The target was phosphoribosyl-ATP pyrophosphohydrolase.

Target sequence: MKLSTLDQPLFDHLYSDIREFRSTFDLDIENPASLDAQADALHTSLAVEEMTELAEADSLVEQADAIVDSVYVLMGRLVHLGDKKIDDNIGISYLIDILLQMSERLGFSFIDCWNEVHSSNMSKVCRSQQQYDETEAFYAKQGVVLMASTKGDYIIAKCAQDVDVDGKLIRTGKVLKSVYYRPADLVKLVIR

Starting nanobody, numbered sequentially along its chain: EVQLLESGGGEVQPGGSLRLSCAASGFLSSFSIMSWYRQAPGKQREWVSTILWHGFTLYAESVKGRFTISRDNAKNTLYLQMSSLRAEDTAVYYCAAGRYSLGAPPPYSESANDYWGQGTLVTVKP

A model of the two together, with the target as the first chain:
Amino acid sequence: MKLSTLDQPLFDHLYSDIREFRSTFDLDIENPASLDAQADALHTSLAVEEMTELAEADSLVEQADAIVDSVYVLMGRLVHLGDKKIDDNIGISYLIDILLQMSERLGFSFIDCWNEVHSSNMSKVCRSQQQYDETEAFYAKQGVVLMASTKGDYIIAKCAQDVDVDGKLIRTGKVLKSVYYRPADLVKLVIR
Amino acid sequence: EVQLLESGGGEVQPGGSLRLSCAASGFLSSFSIMSWYRQAPGKQREWVSTILWHGFTLYAESVKGRFTISRDNAKNTLYLQMSSLRAEDTAVYYCAAGRYSLGAPPPYSESANDYWGQGTLVTVKP
């Protein structure tokens, strides 16, 4: 196996972030038995979608987003399987390495963009009781009752009962974004 | 604002077929995922099927091979063709839609959806 950019320390960083993401949102981790035909089709469909977006990208920002998202999805399968070593799935490690080489040729820091996207994804949940209380108060003004699901230090706000808010039906169990949610912003990271 | 409206429910004999439709008002984004869920009396809602924006389809094991999800992007309408219907398929069927995001739960999770219809009843006679 000959990789040019991906090494075990970088792989460990990506793996740890995706494990955090999947654990937080109740996605399967380190359980090959649960990677049935349906889960396999989902992992494949997401990878094809992100690589299609990369092929269709018209700007450096769109290219960076699609590269990060492609690696995010590819790592999702590895974490689902428990493939913790860079050589546990050689085919996927080569795909990730090629995507990392594309970021080098395009002239942006893959890891800075990755960290921005991952930080944004994790900002969807509350990081403290104070953030949850503020989020609960925000939704209460709209007539939405919350329930909390705790994952380590994170608190996930979920809709507690079906509610109709201005004609939009919000179902029990819907994950609702923290009022501290911040979308990813790659513009400053890729445009010099 | 997106509103979803299901139609096509009704009574059917075992082994019969039905086609459900879900019309979306106010066109969804190109990255929208559309799904069918169902809730039988006294049971929790369960995921039935999802179609992704490039036409990839996912099915719950209980309906695989019998149900077909499809989408007409020009009409912004979702379909569920149901065949070989069984008594256990009796339920209220809900249309749902959500914007795809890598930070979102998987499409078969209810929390992936931003919009829901009011439901249409399918009854399969014993």

All structures and binding effects described here were predicted by computation, and none was measured.

Trial 1 put tryptophan in place of Tyr100 and alanine in place of Ser111, both in the binder's CDR3 loop. Tyr100 had rested on target Leu46, while Ser111 had touched target Lys174 and hydrogen-bonded to it through the serine's backbone. The pair scored below the starting design and was dropped. The variant could not be placed reliably on the target, leaving the cause unclear.

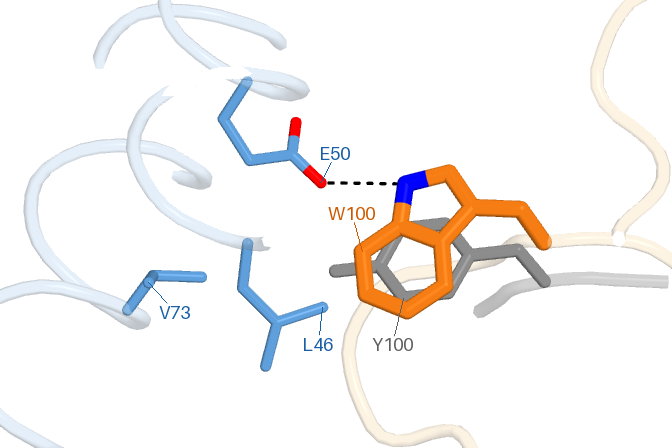
Tryptophan in place of Tyr100 near target Leu46, Glu50 and Val73, with the old side chain gray, the new one orange and target residues blue. Each close-up shows one of several predicted models, with close polar atoms joined by dashes; only those that persist from model to model count as bonds in the text.

Trial 2 combined phenylalanine in place of Leu102 with serine in place of Asp114, again in CDR3. The leucine had packed against target Asp69, Tyr72 and Val73, and the aspartate had touched target Lys168 and formed a salt bridge with Lys174. This variant also scored below the start, and its binding geometry was uncertain. Crowding by the ring or loss of the negative charge could have contributed.

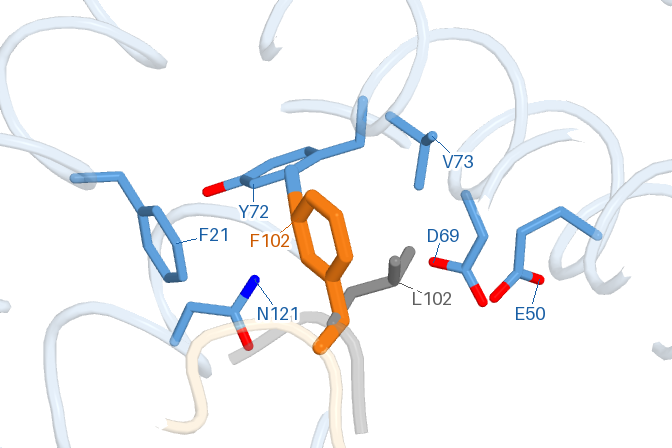
Phenylalanine in place of Leu102, near target Asp69, Tyr72 and Val73.

Trial 3 tested alanine in place of Ser111 alone, at the contact with target Lys174. It scored below the start, with no dependable model of the complex. Removing the hydroxyl was therefore unfavorable in this setting, although the known contacts did not explain why, since alanine retains the backbone that made the hydrogen bond.

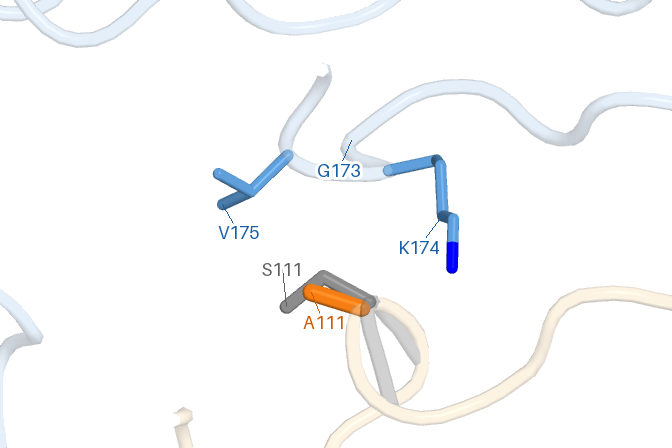
Alanine in place of Ser111, laid onto the earlier pose beside target Gly173, Lys174 and Val175.

Trial 4 put tryptophan in place of Ser111, the same neighbor of target Lys174. It scored above the start and became the best design so far. Tryptophan lay against target Phe25, Ile156 and Val175, suggesting a benefit from covering nonpolar surface. The binder also shifted: its His54 switched hydrogen-bond partners from target Glu49 to Ser45, its Phe56 reached target Ala41 and Leu42, and its Trp47 left target Gln38.

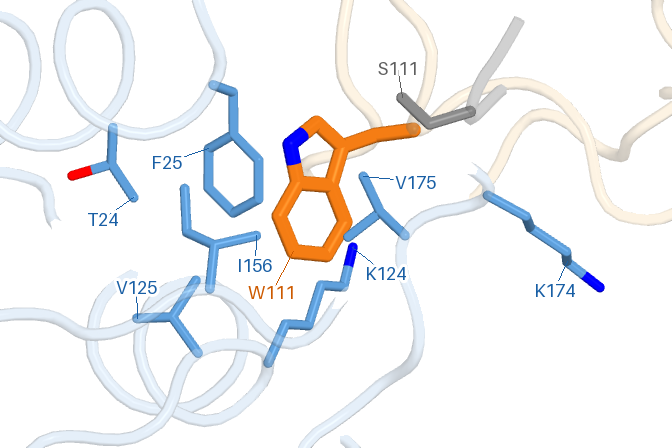
Tryptophan in place of Ser111, with target Phe25, Ile156, Lys174 and Val175.

Trial 5 introduced tyrosine in place of Asp114, which by then only grazed target Lys168 and Lys174. The result scored far below the best design so far, and no reliable pose emerged. A small acid may have suited these lysines better than a bulky neutral ring, but such faint contacts did not account for the size of the drop.

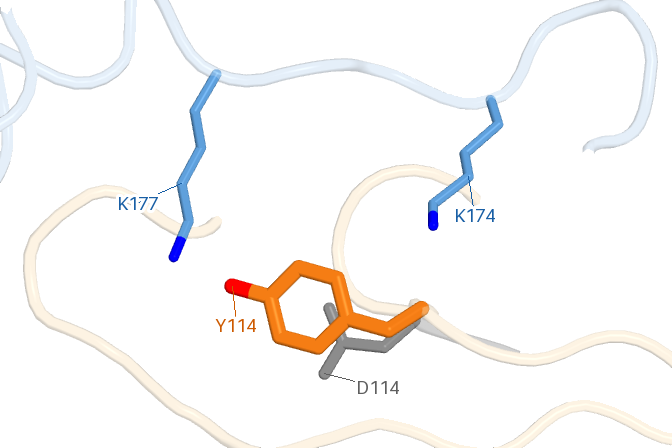
Tyrosine in place of Asp114, laid onto the earlier pose near target Lys174 and Lys177.

Trial 6 paired aspartate in place of Phe31, in CDR1, with isoleucine in place of Pro106, in CDR3. Phe31 had only brushed target Glu53, and Pro106 had leaned on target Leu27. Scoring above the best design so far, the pair was carried forward. Asp31 found no lasting partner, Ile106 kept the Leu27 contact, and binder Trp111 lost target Ile156. These contacts offered no clear reason for the gain.

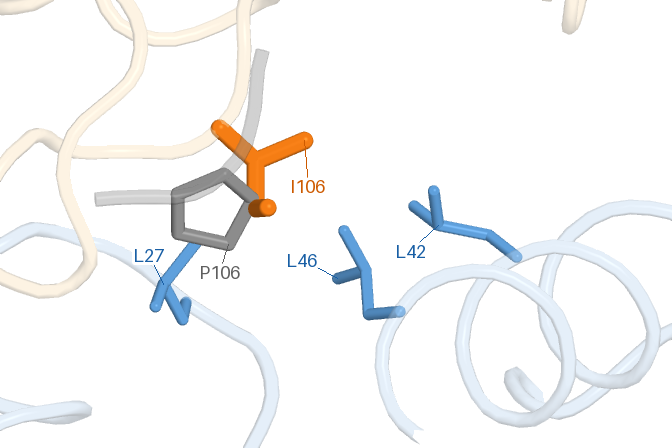
Isoleucine in place of Pro106, beside target Leu27, Leu42 and Leu46.

Trial 7 put lysine in place of His54, a CDR2 residue that had hydrogen-bonded to target Ser45. The substitution scored above the best design so far and was kept. In a shifted pose, lysine ran along target Glu49, Thr52 and Glu53 and formed a salt bridge with Glu56. The backbones of binder Trp53 and Lys54 bonded to Glu49, and binder Leu52 settled against Ser45 and Glu49. A long, positive side chain probably suited this acidic helix face.

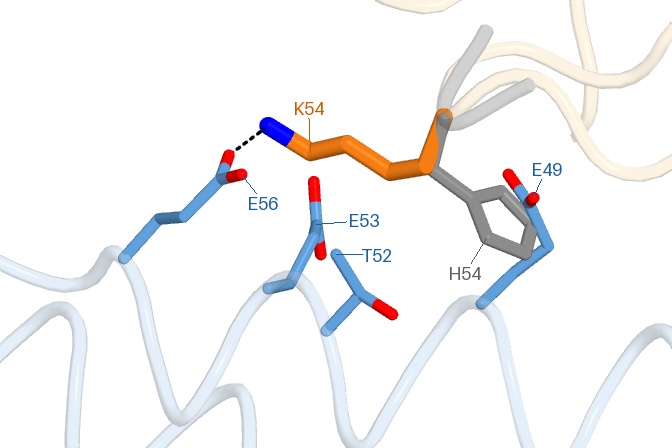
Lysine in place of His54 near target Glu49, Thr52, Glu53 and Glu56, with the old binder laid onto the new pose.

Trial 8 tried asparagine in place of Lys54, the partner of target Glu56. It scored below the best design so far. The binder moved, and asparagine bonded to target Ser45 much as histidine had. The salt bridge disappeared, along with the packing of binder Leu52. Asparagine presumably lacked both the reach and the charge to engage the glutamates.

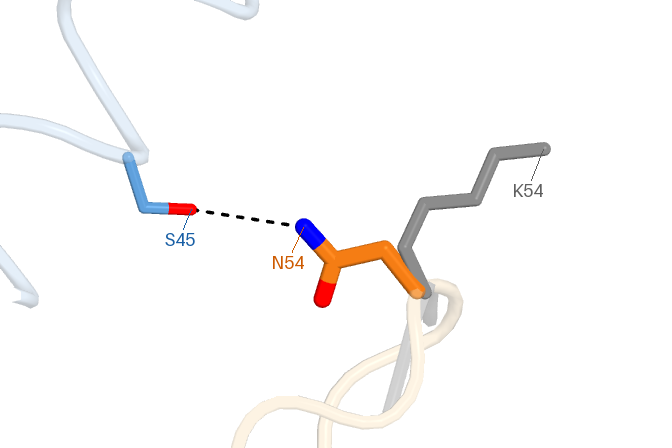
Asparagine in place of Lys54 near target Ser45, with the old binder laid onto the new pose.

Trial 9 combined histidine in place of Lys54 with glutamate in place of Trp111. Lysine had lain along the target's acidic helix, and tryptophan had come to rest on target Gly173 and Lys174. Together the substitutions scored below the best design so far. Glu111 kept those neighbors and added target Val175, whereas His54 returned to target Ser45 without a salt bridge. Trials 7 and 8 made losing lysine a likely cause, though the effect of glutamate was not isolated.

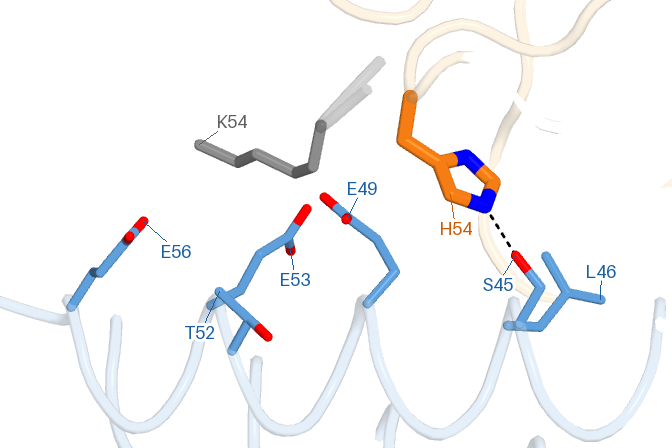
Histidine in place of Lys54, with target Ser45, Glu49 and Glu56.

Trial 10 altered CDR3 with glutamate in place of Gly103, serine in place of Ile106 and alanine in place of Trp111. On the target, glycine had scarcely reached Phe21 and Phe25, isoleucine had touched Leu42, and tryptophan had covered Gly173 and Lys174. The combination scored above the best design so far, and all three substitutions were retained.

Glu103 packed against target Phe21, Phe25 and Val175 and formed a salt bridge with Lys124, which lost its hydrogen bond to binder Ser101. Ser106 only skimmed Leu42, and Ala111 met target Arg171. Glutamate plausibly helped by offering its carbon chain to the rings and its charge to the lysine, but no variant tested it alone. Alanine at 111, unfavorable in trial 3, was at least tolerable in this combination.

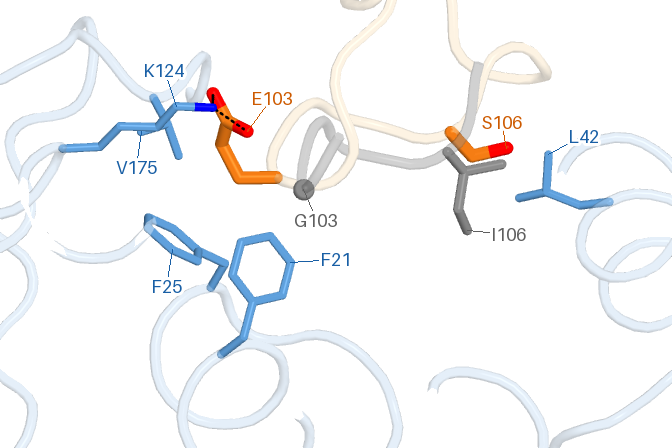
Glutamate in place of Gly103 and serine in place of Ile106, with target Phe21, Phe25, Leu42, Lys124 and Val175.

Trial 11 put tryptophan in place of Tyr115, a CDR3 residue lying against target Gly167 and Lys168. It scored about level with the best design so far and was not adopted. Tryptophan held on to Lys168 but not Gly167, so the larger ring appeared to offer nothing extra.

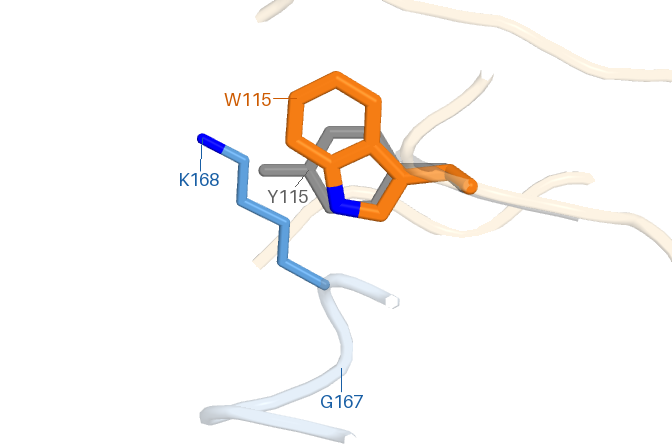
Tryptophan in place of Tyr115, beside target Gly167 and Lys168.

Trial 12 introduced arginine in place of Tyr108 in CDR3. Tyrosine had packed against target Gln38 and Leu42 and hydrogen-bonded to the Gln38 backbone. This variant scored far below the best design so far. Arginine still touched and bonded to Gln38 but lost Leu42. A flexible, charged chain was probably a poor replacement for a ring that could cover the leucine while positioning a hydroxyl.

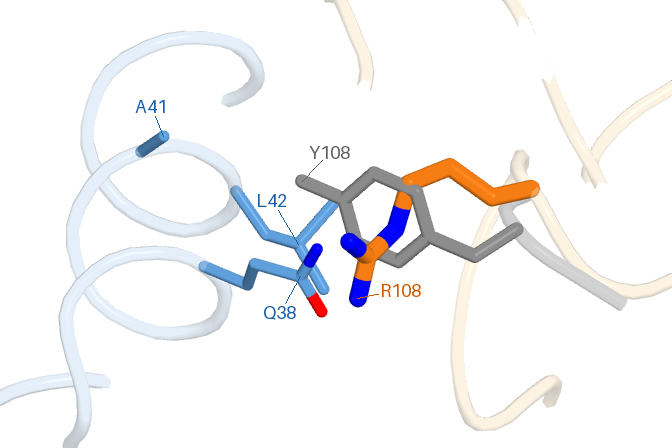
Arginine in place of Tyr108, with target Gln38, Ala41 and Leu42.

Trial 13 brought together aspartate in place of Glu103, serine in place of Ala104 and valine in place of Tyr108. Glu103 had contacted target Phe21, Phe25, Lys124 and Val175, Ala104 had lacked a steady partner, and Tyr108 had spanned target Gln38 and Leu42. The set scored below the best design so far. Aspartate preserved the salt bridge but lost Phe21, serine grazed target Leu27, and valine hardly reached Gln38. Shortening the side chains at 103 and 108 likely cost useful packing.

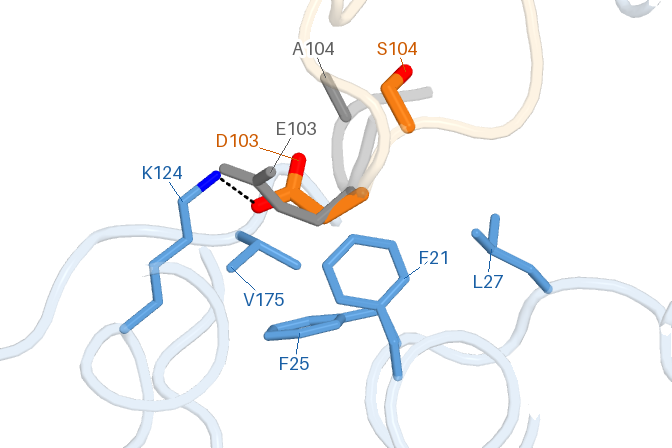
Aspartate in place of Glu103 and serine in place of Ala104, near target Phe21, Phe25, Leu27 and Lys124.

Trial 14 put glutamate in place of Arg99, a CDR3 residue whose positive charge had sat near target Lys177. The variant scored roughly the same as the best design so far, so arginine stayed. Glutamate removed the like-charge pairing but formed no stable target contact, suggesting that the apparent repulsion mattered little.

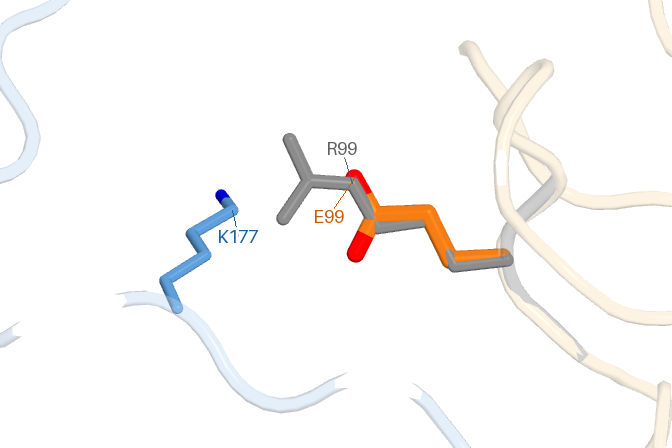
Glutamate in place of Arg99, near target Lys177.

Trial 15 tested aspartate in place of Glu103 and valine in place of Tyr108, leaving Ala104 intact. Glutamate had linked the target's phenylalanine patch with Lys124, and tyrosine had covered target Gln38 and Leu42. The pair scored below the best design so far. Contacts with Phe21 and Leu42 again fell away at these positions, although the salt bridge survived and binder Ser101 regained its bond to Lys124. The serine at 104 was thus unnecessary for a decline, but the other two substitutions remained unseparated.

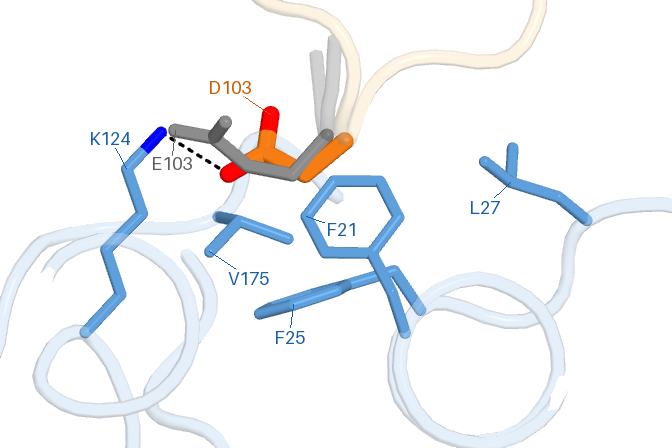
Aspartate in place of Glu103, with target Phe21, Phe25, Lys124 and Val175.

The best design overall came from trial 10 and scored far above the start, with a confidently predicted interface. It differed from the start by carrying Asp31, Lys54, Glu103, Ser106 and Ala111.

Final sequence: EVQLLESGGGEVQPGGSLRLSCAASGFLSSDSIMSWYRQAPGKQREWVSTILWKGFTLYAESVKGRFTISRDNAKNTLYLQMSSLRAEDTAVYYCAAGRYSLEAPSPYSEAANDYWGQGTLVTVKP

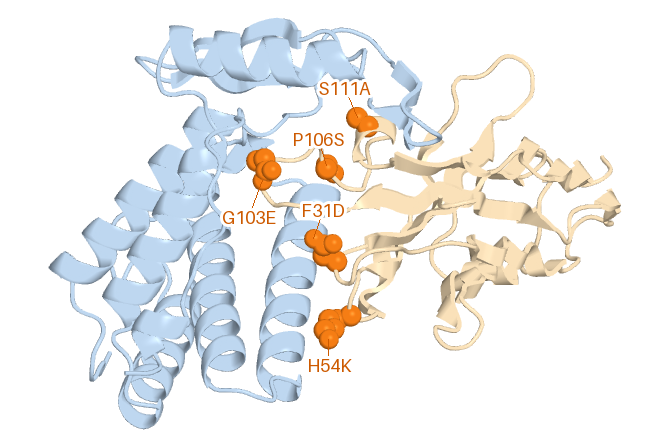
The whole final complex, with the target pale blue, the binder pale orange and side chains that differ from the start as orange spheres.

Against this target, the predictions favored a long, positive side chain at binder position 54, reaching target Glu56, while binder Leu52, Trp53, Phe56 and Leu58 packed along the same helix. In CDR3, they favored designs with glutamate at 103, long enough to meet both target Phe21 and Lys124, and tyrosine at 108 over target Gln38 and Leu42. They also favored keeping aspartate at 114, which in the final model paired with target Lys174 and bonded backbone to backbone with target Leu169. Binder Tyr100 and Leu102 supplied further nonpolar packing, though neither was varied alone.

The substitutions to avoid, by these predictions, were histidine or asparagine at 54, arginine at 108, tyrosine at 114, and shorter side chains at 103 and 108 together. Position 115 accepted either aromatic residue tried, and position 99 either charge. Position 111 changed partners as the design changed, and was best judged together with the rest of its loop.